Interviewer: The target is a WYL domain-containing protein from Mesobacillus maritimus: MQNILVRAIEQQQLVQIIYLDANQKITQRIVRPYEINEKHLKGFCFLRKQVRLFKLDDILAVSPLRQTNKRLG

The starting antibody Fv, with heavy (HC) and light (LC) chains each numbered sequentially, is: VH: EVQLVESGGGLVQPDGSLRLSCAVSGYTLGLFSLENWIRQTPGKGLEWVASVLGKGHTQYNPSVKGRITISRDGSKNTFYLQMNSLRAEDTAVYYCAKTTFYGEHTLLDVWGQGTLVTVSS VL: DIQLTQSPSSLSASVGDRVTITCRASKSLIYEGANLLNWYQQKPGRAPKLLIYAASTLHSGVPSRFSGSGSGTHFTLTISSLQPEDFATYYCQQDARNPPTFGQGTKVEIK

Designer: All structures and binding effects here are computed estimates that only experiments could confirm.

Interviewer: The first step pairs HC Phe101Asn with LC Tyr31Trp. The phenylalanine touches target Ile18, Ile26, Thr27 and Gln28; the tyrosine hydrogen-bonds to target Asp21 and meets Lys25 and Thr27. Do these substitutions disrupt association?

Designer: Yes, predicted association is severely disrupted, so the starting design remains the template. HC Asn101 reaches only target Gln28. LC Trp31 keeps the Asp21 bond and adds Leu47, but LC Asp95 loses its bond to target Lys25. Uncovering the hydrophobic isoleucines is probably part of the cost.

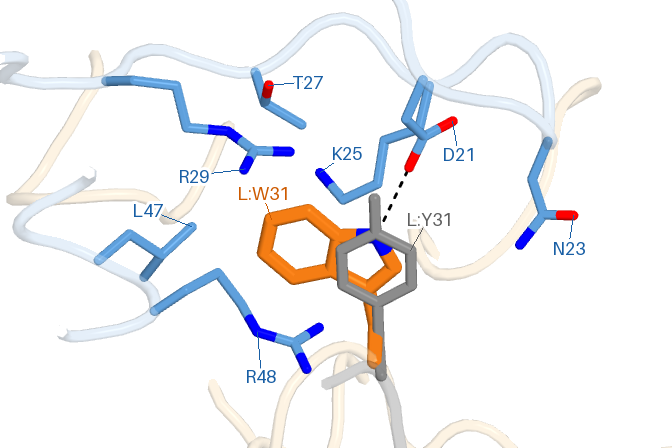
LC Tyr31Trp near target Asp21, Lys25, Thr27 and Leu47, with the old side chain gray, the new one orange and target residues blue. In every panel, a dashed line is a polar contact in that particular model; the text follows the consensus of the predictions, so the two can differ.

Interviewer: Next come HC Phe32Tyr and LC Tyr31Lys. HC Phe32 lies across target Gln16 to Ile18 and Ala61 to Ser63. Does this variant retain, exceed or fall short of the template's binding?

Designer: It falls short in the prediction. HC Tyr32 bonds to the target's Val62 backbone but leaves Gln16 and Ile17. LC Lys31 forms a salt bridge with target Asp21 while giving up Lys25 and Thr27. The new polar links apparently don't repay the lost packing.

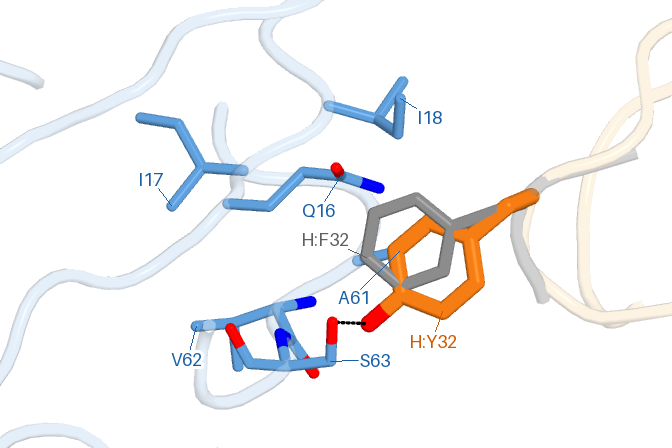
HC Phe32Tyr beside target Gln16 to Ile18 and Ala61 to Ser63.

Interviewer: Now HC Phe101Asn comes with HC Glu104Thr. The glutamate touches target Leu47 and bonds through its backbone to Lys25. Keep, cut or indifferent?

Designer: Cut; predicted binding worsens. HC Thr104 keeps the backbone bond but loses Leu47, and HC Asn101 again meets only target Gln28. A small polar residue seems a poor cover for target Ile18 and Ile26.

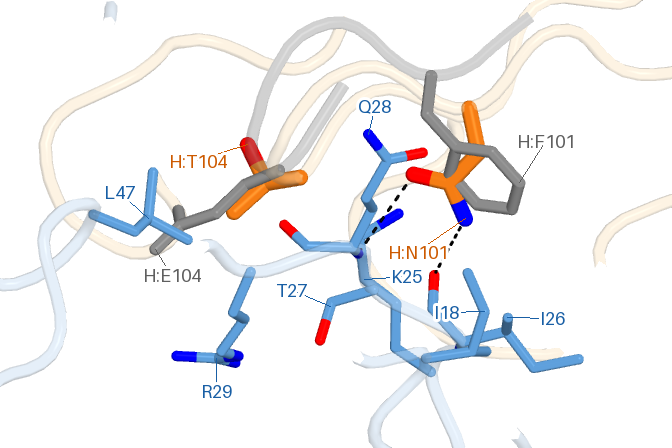
HC Phe101Asn and Glu104Thr with target Ile18, Lys25, Ile26, Gln28 and Leu47.

Interviewer: HC Phe32Val replaces the ring spanning two target strands, and LC Asp95Gly changes a residue whose backbone bonds to target Lys25. Is association disrupted?

Designer: Yes, the modelled association weakens. LC Gly95 preserves that bond, but HC Val32 touches only target Ile18, and LC Glu32 loses salt bridges to target Arg29 and Arg52. Valine is probably too short to span the strands.

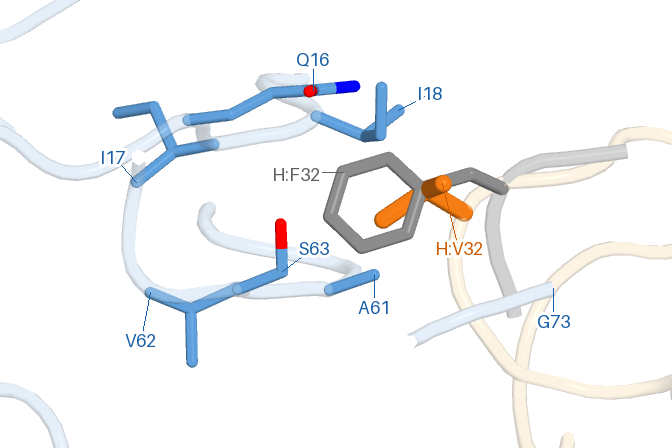
HC Phe32Val facing target Gln16 to Ile18 and Ala61 to Ser63.

Interviewer: Take HC His57Phe with LC Ala96Gln. The histidine rests on target Leu60, and the alanine grazes Lys25. How does binding compare with the template's?

Designer: Predicted binding exceeds it, and this becomes the template. HC Phe57 reaches target Leu20 and Ile26 as well as Leu60, a hydrophobic cluster that should suit a nonpolar ring. LC Gln96 makes a backbone hydrogen bond with target Asn23, which LC Arg97 and Asn98 also engage. Either substitution could be responsible.

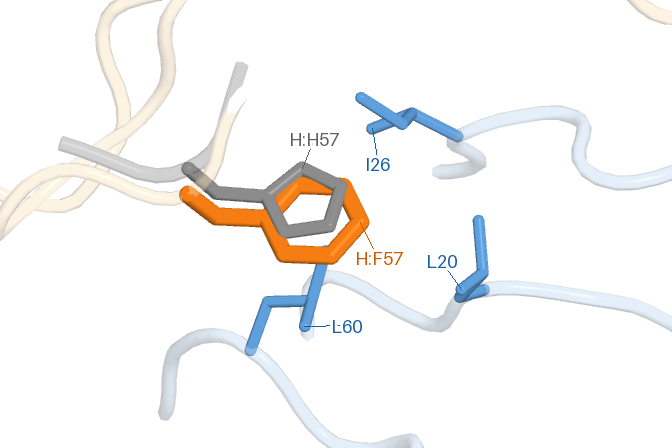
HC His57Phe with target Leu20, Ile26 and Leu60.

Interviewer: What is your call on HC Leu34Ala with HC Tyr102Gln? The leucine touches target Ile26; the tyrosine has no lasting target contact.

Designer: Cut; computed binding worsens sharply. HC Ala34 loses Ile26, HC Gln102 only brushes target Gln28, and HC Leu53 slips off target Ile18. The larger residues may support the surrounding loops, since so little direct contact hardly explains the drop.

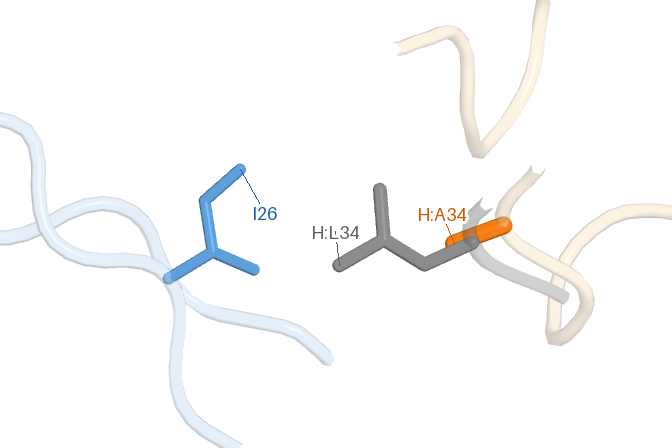
HC Leu34Ala beside target Ile26.

Interviewer: Consider HC Gln59Ile and HC Thr106Ile. The glutamine bonds to the target's Gln24 backbone and touches Ile26; the threonine bonds to target Lys25. Do they disrupt association?

Designer: Yes, it is predicted to suffer. Both new isoleucines meet target Ile26, but the hydrogen bonds vanish and HC Phe57 loses its own contact with Ile26. Extra hydrocarbon here seems to crowd a neighbour while sacrificing polar partners.

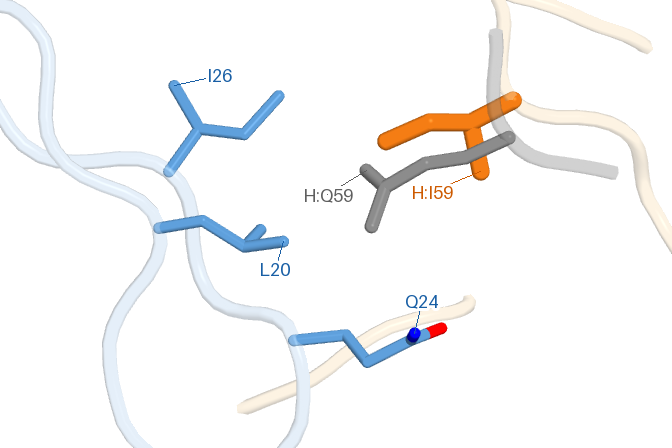
HC Gln59Ile near target Leu20, Gln24 and Ile26.

Interviewer: HC Phe32Ile changes the strand-spanning ring, and LC Arg97Tyr changes a residue lying against target Asn23. Does the variant match, exceed or fall short of the template?

Designer: It falls far short in the model. LC Tyr97 still meets Asn23, but HC Ile32 keeps only target Ile18 and Ser63. HC Thr106 and LC Tyr31 also lose hold of target Lys25. A branched side chain seems unable to replace the broad ring, though the LC substitution may contribute.

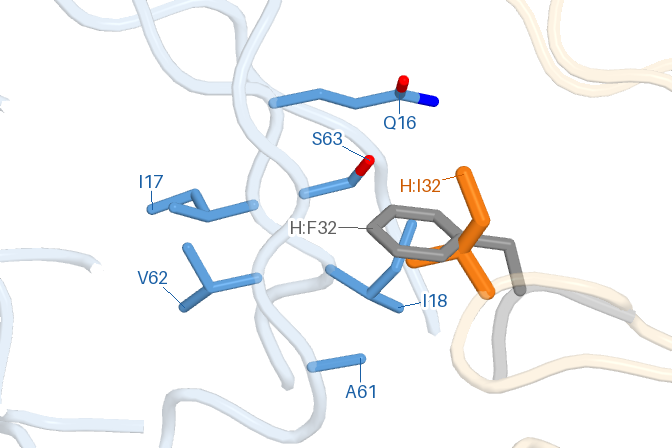
HC Phe32Ile with target Gln16 to Ile18 and Ala61 to Ser63.

Interviewer: Now HC Phe57Tyr, at the target's Leu20, Ile26 and Leu60 cluster, joins LC Asn98Thr, where asparagine touches target Gln24 and pairs backbones with Asn23. Your call?

Designer: Indifferent; predicted binding is about flat, and the template stays. HC Tyr57 loses Leu20, while LC Thr98 keeps the existing contacts and adds a bond to the Gln24 backbone. Both may be tolerated, or their effects may cancel.

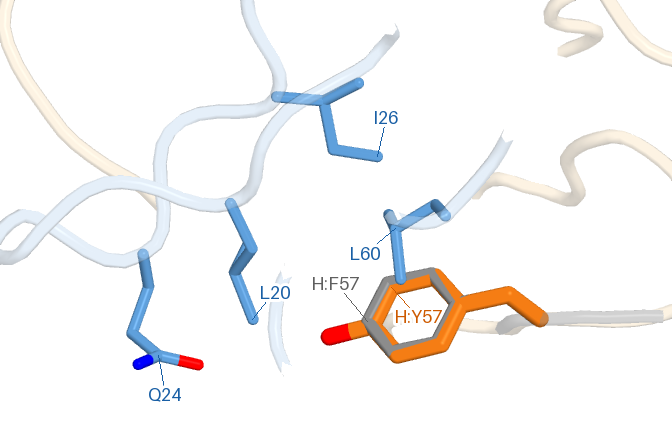
HC Phe57Tyr among target Leu20, Gln24, Ile26 and Leu60.

Interviewer: HC Phe57Arg puts a charge at that cluster, and HC Glu104Lys reverses one beside target Lys25 and Leu47. Is association disrupted?

Designer: Yes, computed association declines. HC Lys104 keeps the glutamate's contacts, but HC Arg57 retains only target Leu60. Arginine probably suits this nonpolar patch poorly, and the lysine may be unwelcome near the target's positive charges.

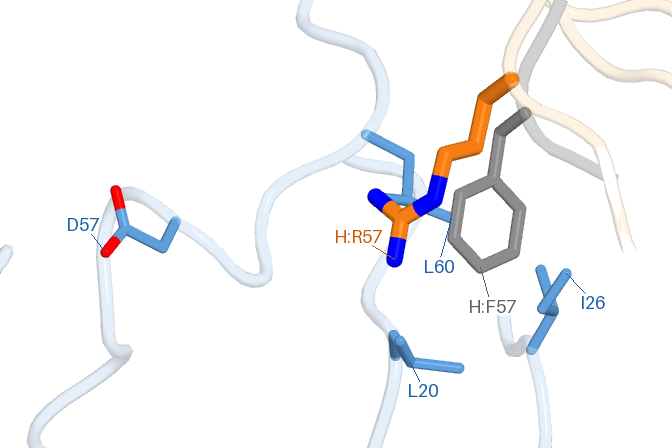
HC Phe57Arg near target Leu20, Ile26, Asp57 and Leu60.

Interviewer: How does HC Phe32His with HC Gly103Asp compare with the template? The phenylalanine covers its two target strands, and the glycine just grazes target Gln28.

Designer: Its expected binding falls short. HC His32 keeps target Ile18, Ala61 and Val62 but misses Gln16, Ile17 and Ser63, and HC Asp103 gains nothing. The smaller, more polar ring likely covers this surface less well.

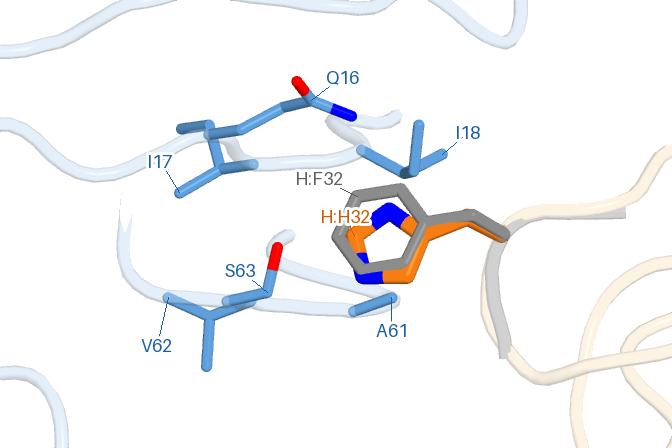
HC Phe32His against target Gln16 to Ile18 and Ala61 to Ser63.

Interviewer: Next are HC Phe101Leu and HC Glu104Val. The ring contacts target Ile18 and Ile26 to Gln28; the glutamate, target Lys25 and Leu47. Keep, cut or indifferent?

Designer: Keep; predicted binding improves, making this the template. HC Leu101 holds both isoleucines while releasing Thr27 and Gln28, and HC Val104 keeps the backbone bond to Lys25. HC Gly103 now hydrogen-bonds through its backbone to target Gln28, though HC Thr106 and LC Tyr31 lose some contacts. Leucine may preserve the hydrophobic cover while letting the loop settle closer, but neither substitution is isolated.

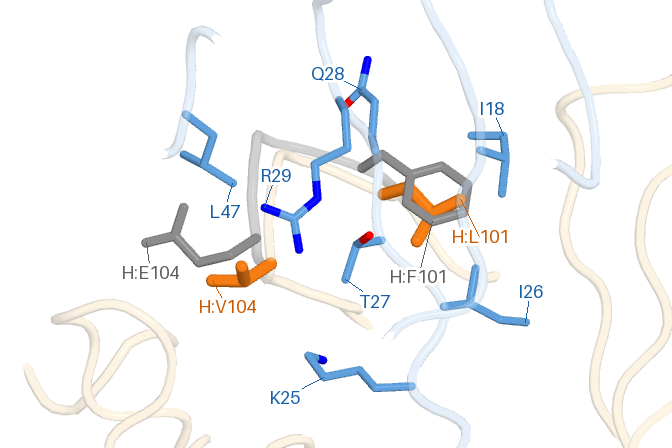
HC Phe101Leu and Glu104Val with target Ile18, Lys25 to Gln28 and Leu47.

Interviewer: HC Phe57Tyr returns at the hydrophobic cluster, with LC Leu36Trp, where leucine lies against target Lys25. Do they disrupt association?

Designer: Yes, drastically, by prediction. HC Tyr57 again misses target Leu20. LC Trp36 makes no stable target contact, LC Tyr31 leaves target Lys25, and HC Leu101 leaves target Ile18. Since HC Tyr57 appeared in a neutral pair earlier, the bulky tryptophan is the likelier cause.

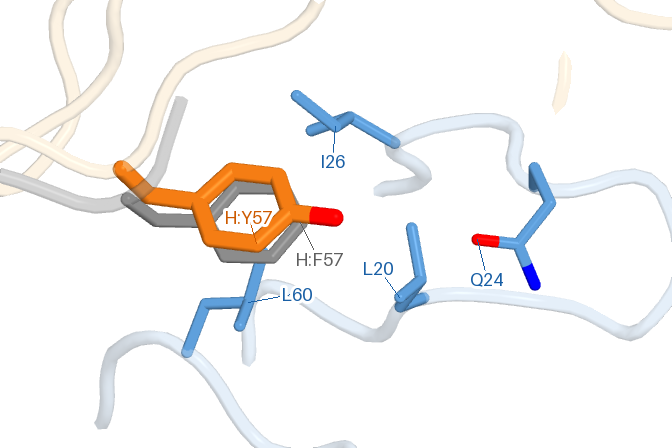
HC Phe57Tyr beside target Leu20, Gln24, Ile26 and Leu60.

Interviewer: HC Leu34Ala changes a contact with target Ile26, and HC Gly103Asn changes the residue bonded to target Gln28. Is the template's binding retained, exceeded or missed?

Designer: The modelled binding falls short. HC Asn103 keeps the Gln28 bonds and adds target Leu47. But HC Ala34 loses Ile26, and HC Leu53 shifts from target Ile18 toward Ile26. Both alanine variants cost HC Leu53 that Ile18 contact, suggesting that HC Leu34 helps position it.

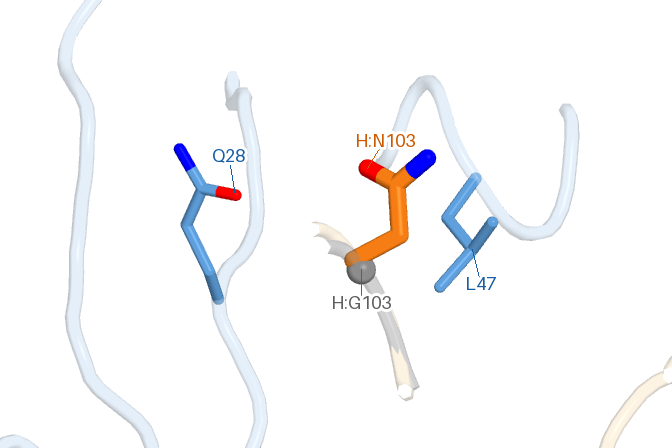
HC Gly103Asn near target Gln28 and Leu47.

Interviewer: Give me a call on HC Leu53Lys and HC Phe57Lys. The leucine touches target Ile18 and Leu60; the ring, target Leu20, Ile26 and Leu60.

Designer: Cut; predicted binding worsens greatly. HC Lys53 meets only target Ile26, HC Lys57 only Leu60, and HC Gln59 loses Ile26. Neighbouring positive charges on a hydrophobic face probably give up water without finding partners.

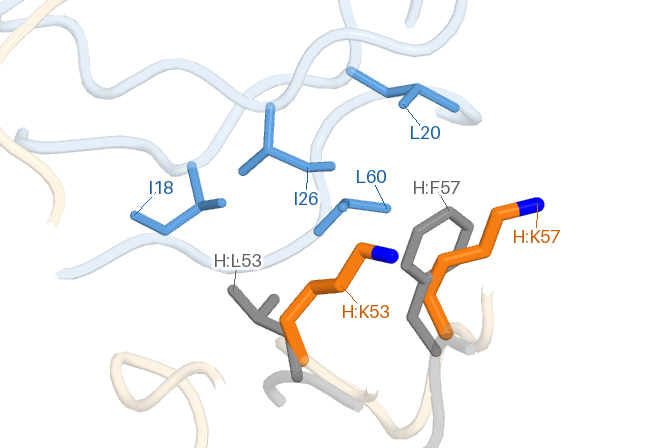
HC Leu53Lys and Phe57Lys with target Ile18, Leu20, Ile26 and Leu60.

Interviewer: Now HC Phe32Tyr joins LC Arg97Gly. Here the ring touches target Gln16, Ile18 and Ala61 to Ser63, and the arginine touches Asn23. Is association disrupted?

Designer: Yes, it weakens in the prediction. HC Tyr32 loses target Gln16, LC Gly97 leaves the target, and LC Asn98 loses its backbone bond to target Asn23. Glycine may loosen that loop, while the tyrosine's hydroxyl brings no evident benefit.

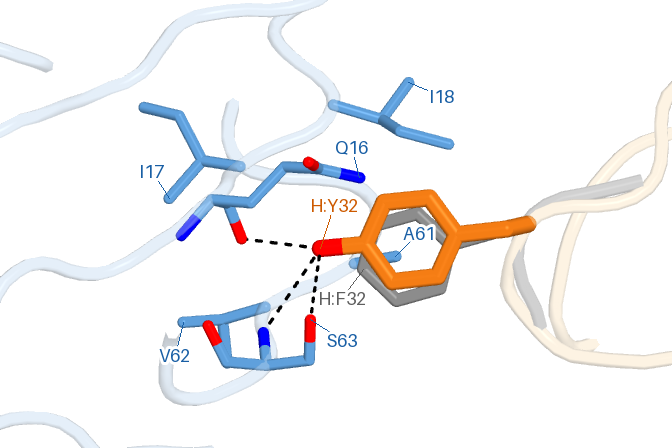
HC Phe32Tyr facing target Gln16 to Ile18 and Ala61 to Ser63.

Interviewer: Consider HC Leu34Phe, against target Ile26, with LC Tyr31Gly, where tyrosine bonds to target Asp21 and touches Lys25. How does this compare with the template?

Designer: Predicted binding falls short. HC Phe34 still meets Ile26, but LC Gly31 has no persistent target contact. HC Val104 and Thr106 pick up contacts with target Lys25, apparently too little to replace the tyrosine.

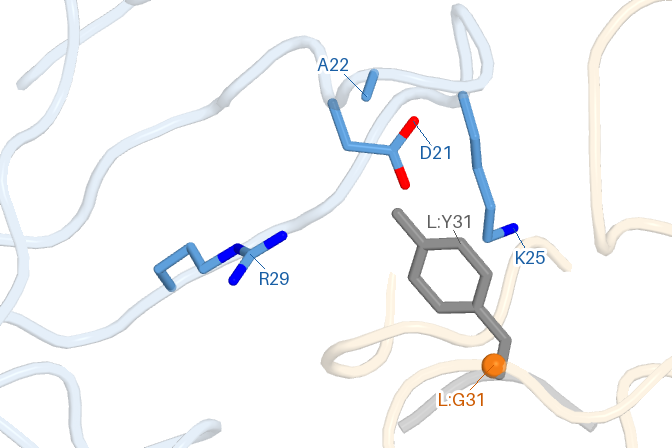
LC Tyr31Gly near target Asp21, Ala22, Lys25 and Arg29.

Interviewer: Which design comes out best overall?

Designer: The template carrying HC His57Phe, HC Phe101Leu, HC Glu104Val and LC Ala96Gln. It is predicted to bind far better than the start, with a confidently modelled interface: VH: EVQLVESGGGLVQPDGSLRLSCAVSGYTLGLFSLENWIRQTPGKGLEWVASVLGKGFTQYNPSVKGRITISRDGSKNTFYLQMNSLRAEDTAVYYCAKTTLYGVHTLLDVWGQGTLVTVSS VL: DIQLTQSPSSLSASVGDRVTITCRASKSLIYEGANLLNWYQQKPGRAPKLLIYAASTLHSGVPSRFSGSGSGTHFTLTISSLQPEDFATYYCQQDQRNPPTFGQGTKVEIK

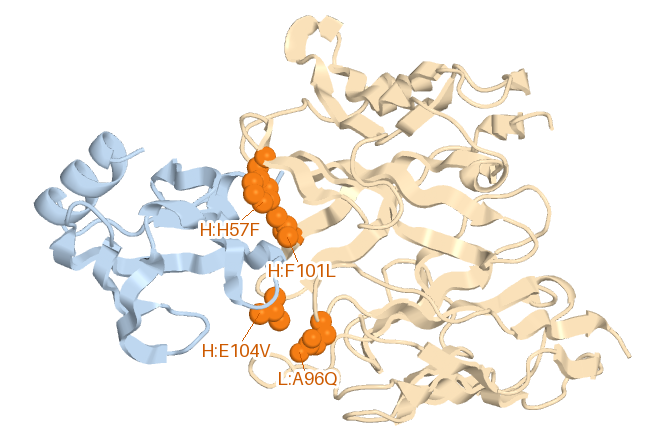
The whole final complex, with the target pale blue, the binder pale orange and side chains that differ from the start as orange spheres.

Interviewer: What does this target want from a binder?

Designer: The predictions favor nonpolar cover for the target's strand face around Ile18, Leu20, Ile26 and Leu60. That means phenylalanine at HC 32, reaching across to target Ala61 through Ser63, an aromatic ring at HC 57, and leucines at HC 34, 53 and 101.

Around that patch, they favor polar links: HC Gln59 to the target's Gln24 backbone, LC Tyr31 to target Asp21, and LC Glu32 to target Arg29 and Arg48. Backbone bonds join HC Gly103 to target Gln28, HC Val104 and LC Asp95 to target Lys25, and LC Asn98 to target Asn23.

Since substitutions come in pairs, individual preferences remain inferences. The predictions disfavor positive charges on the hydrophobic face, asparagine at HC 101, alanine at HC 34, tryptophan at LC 36, and every replacement tried for HC Phe32 or LC Tyr31.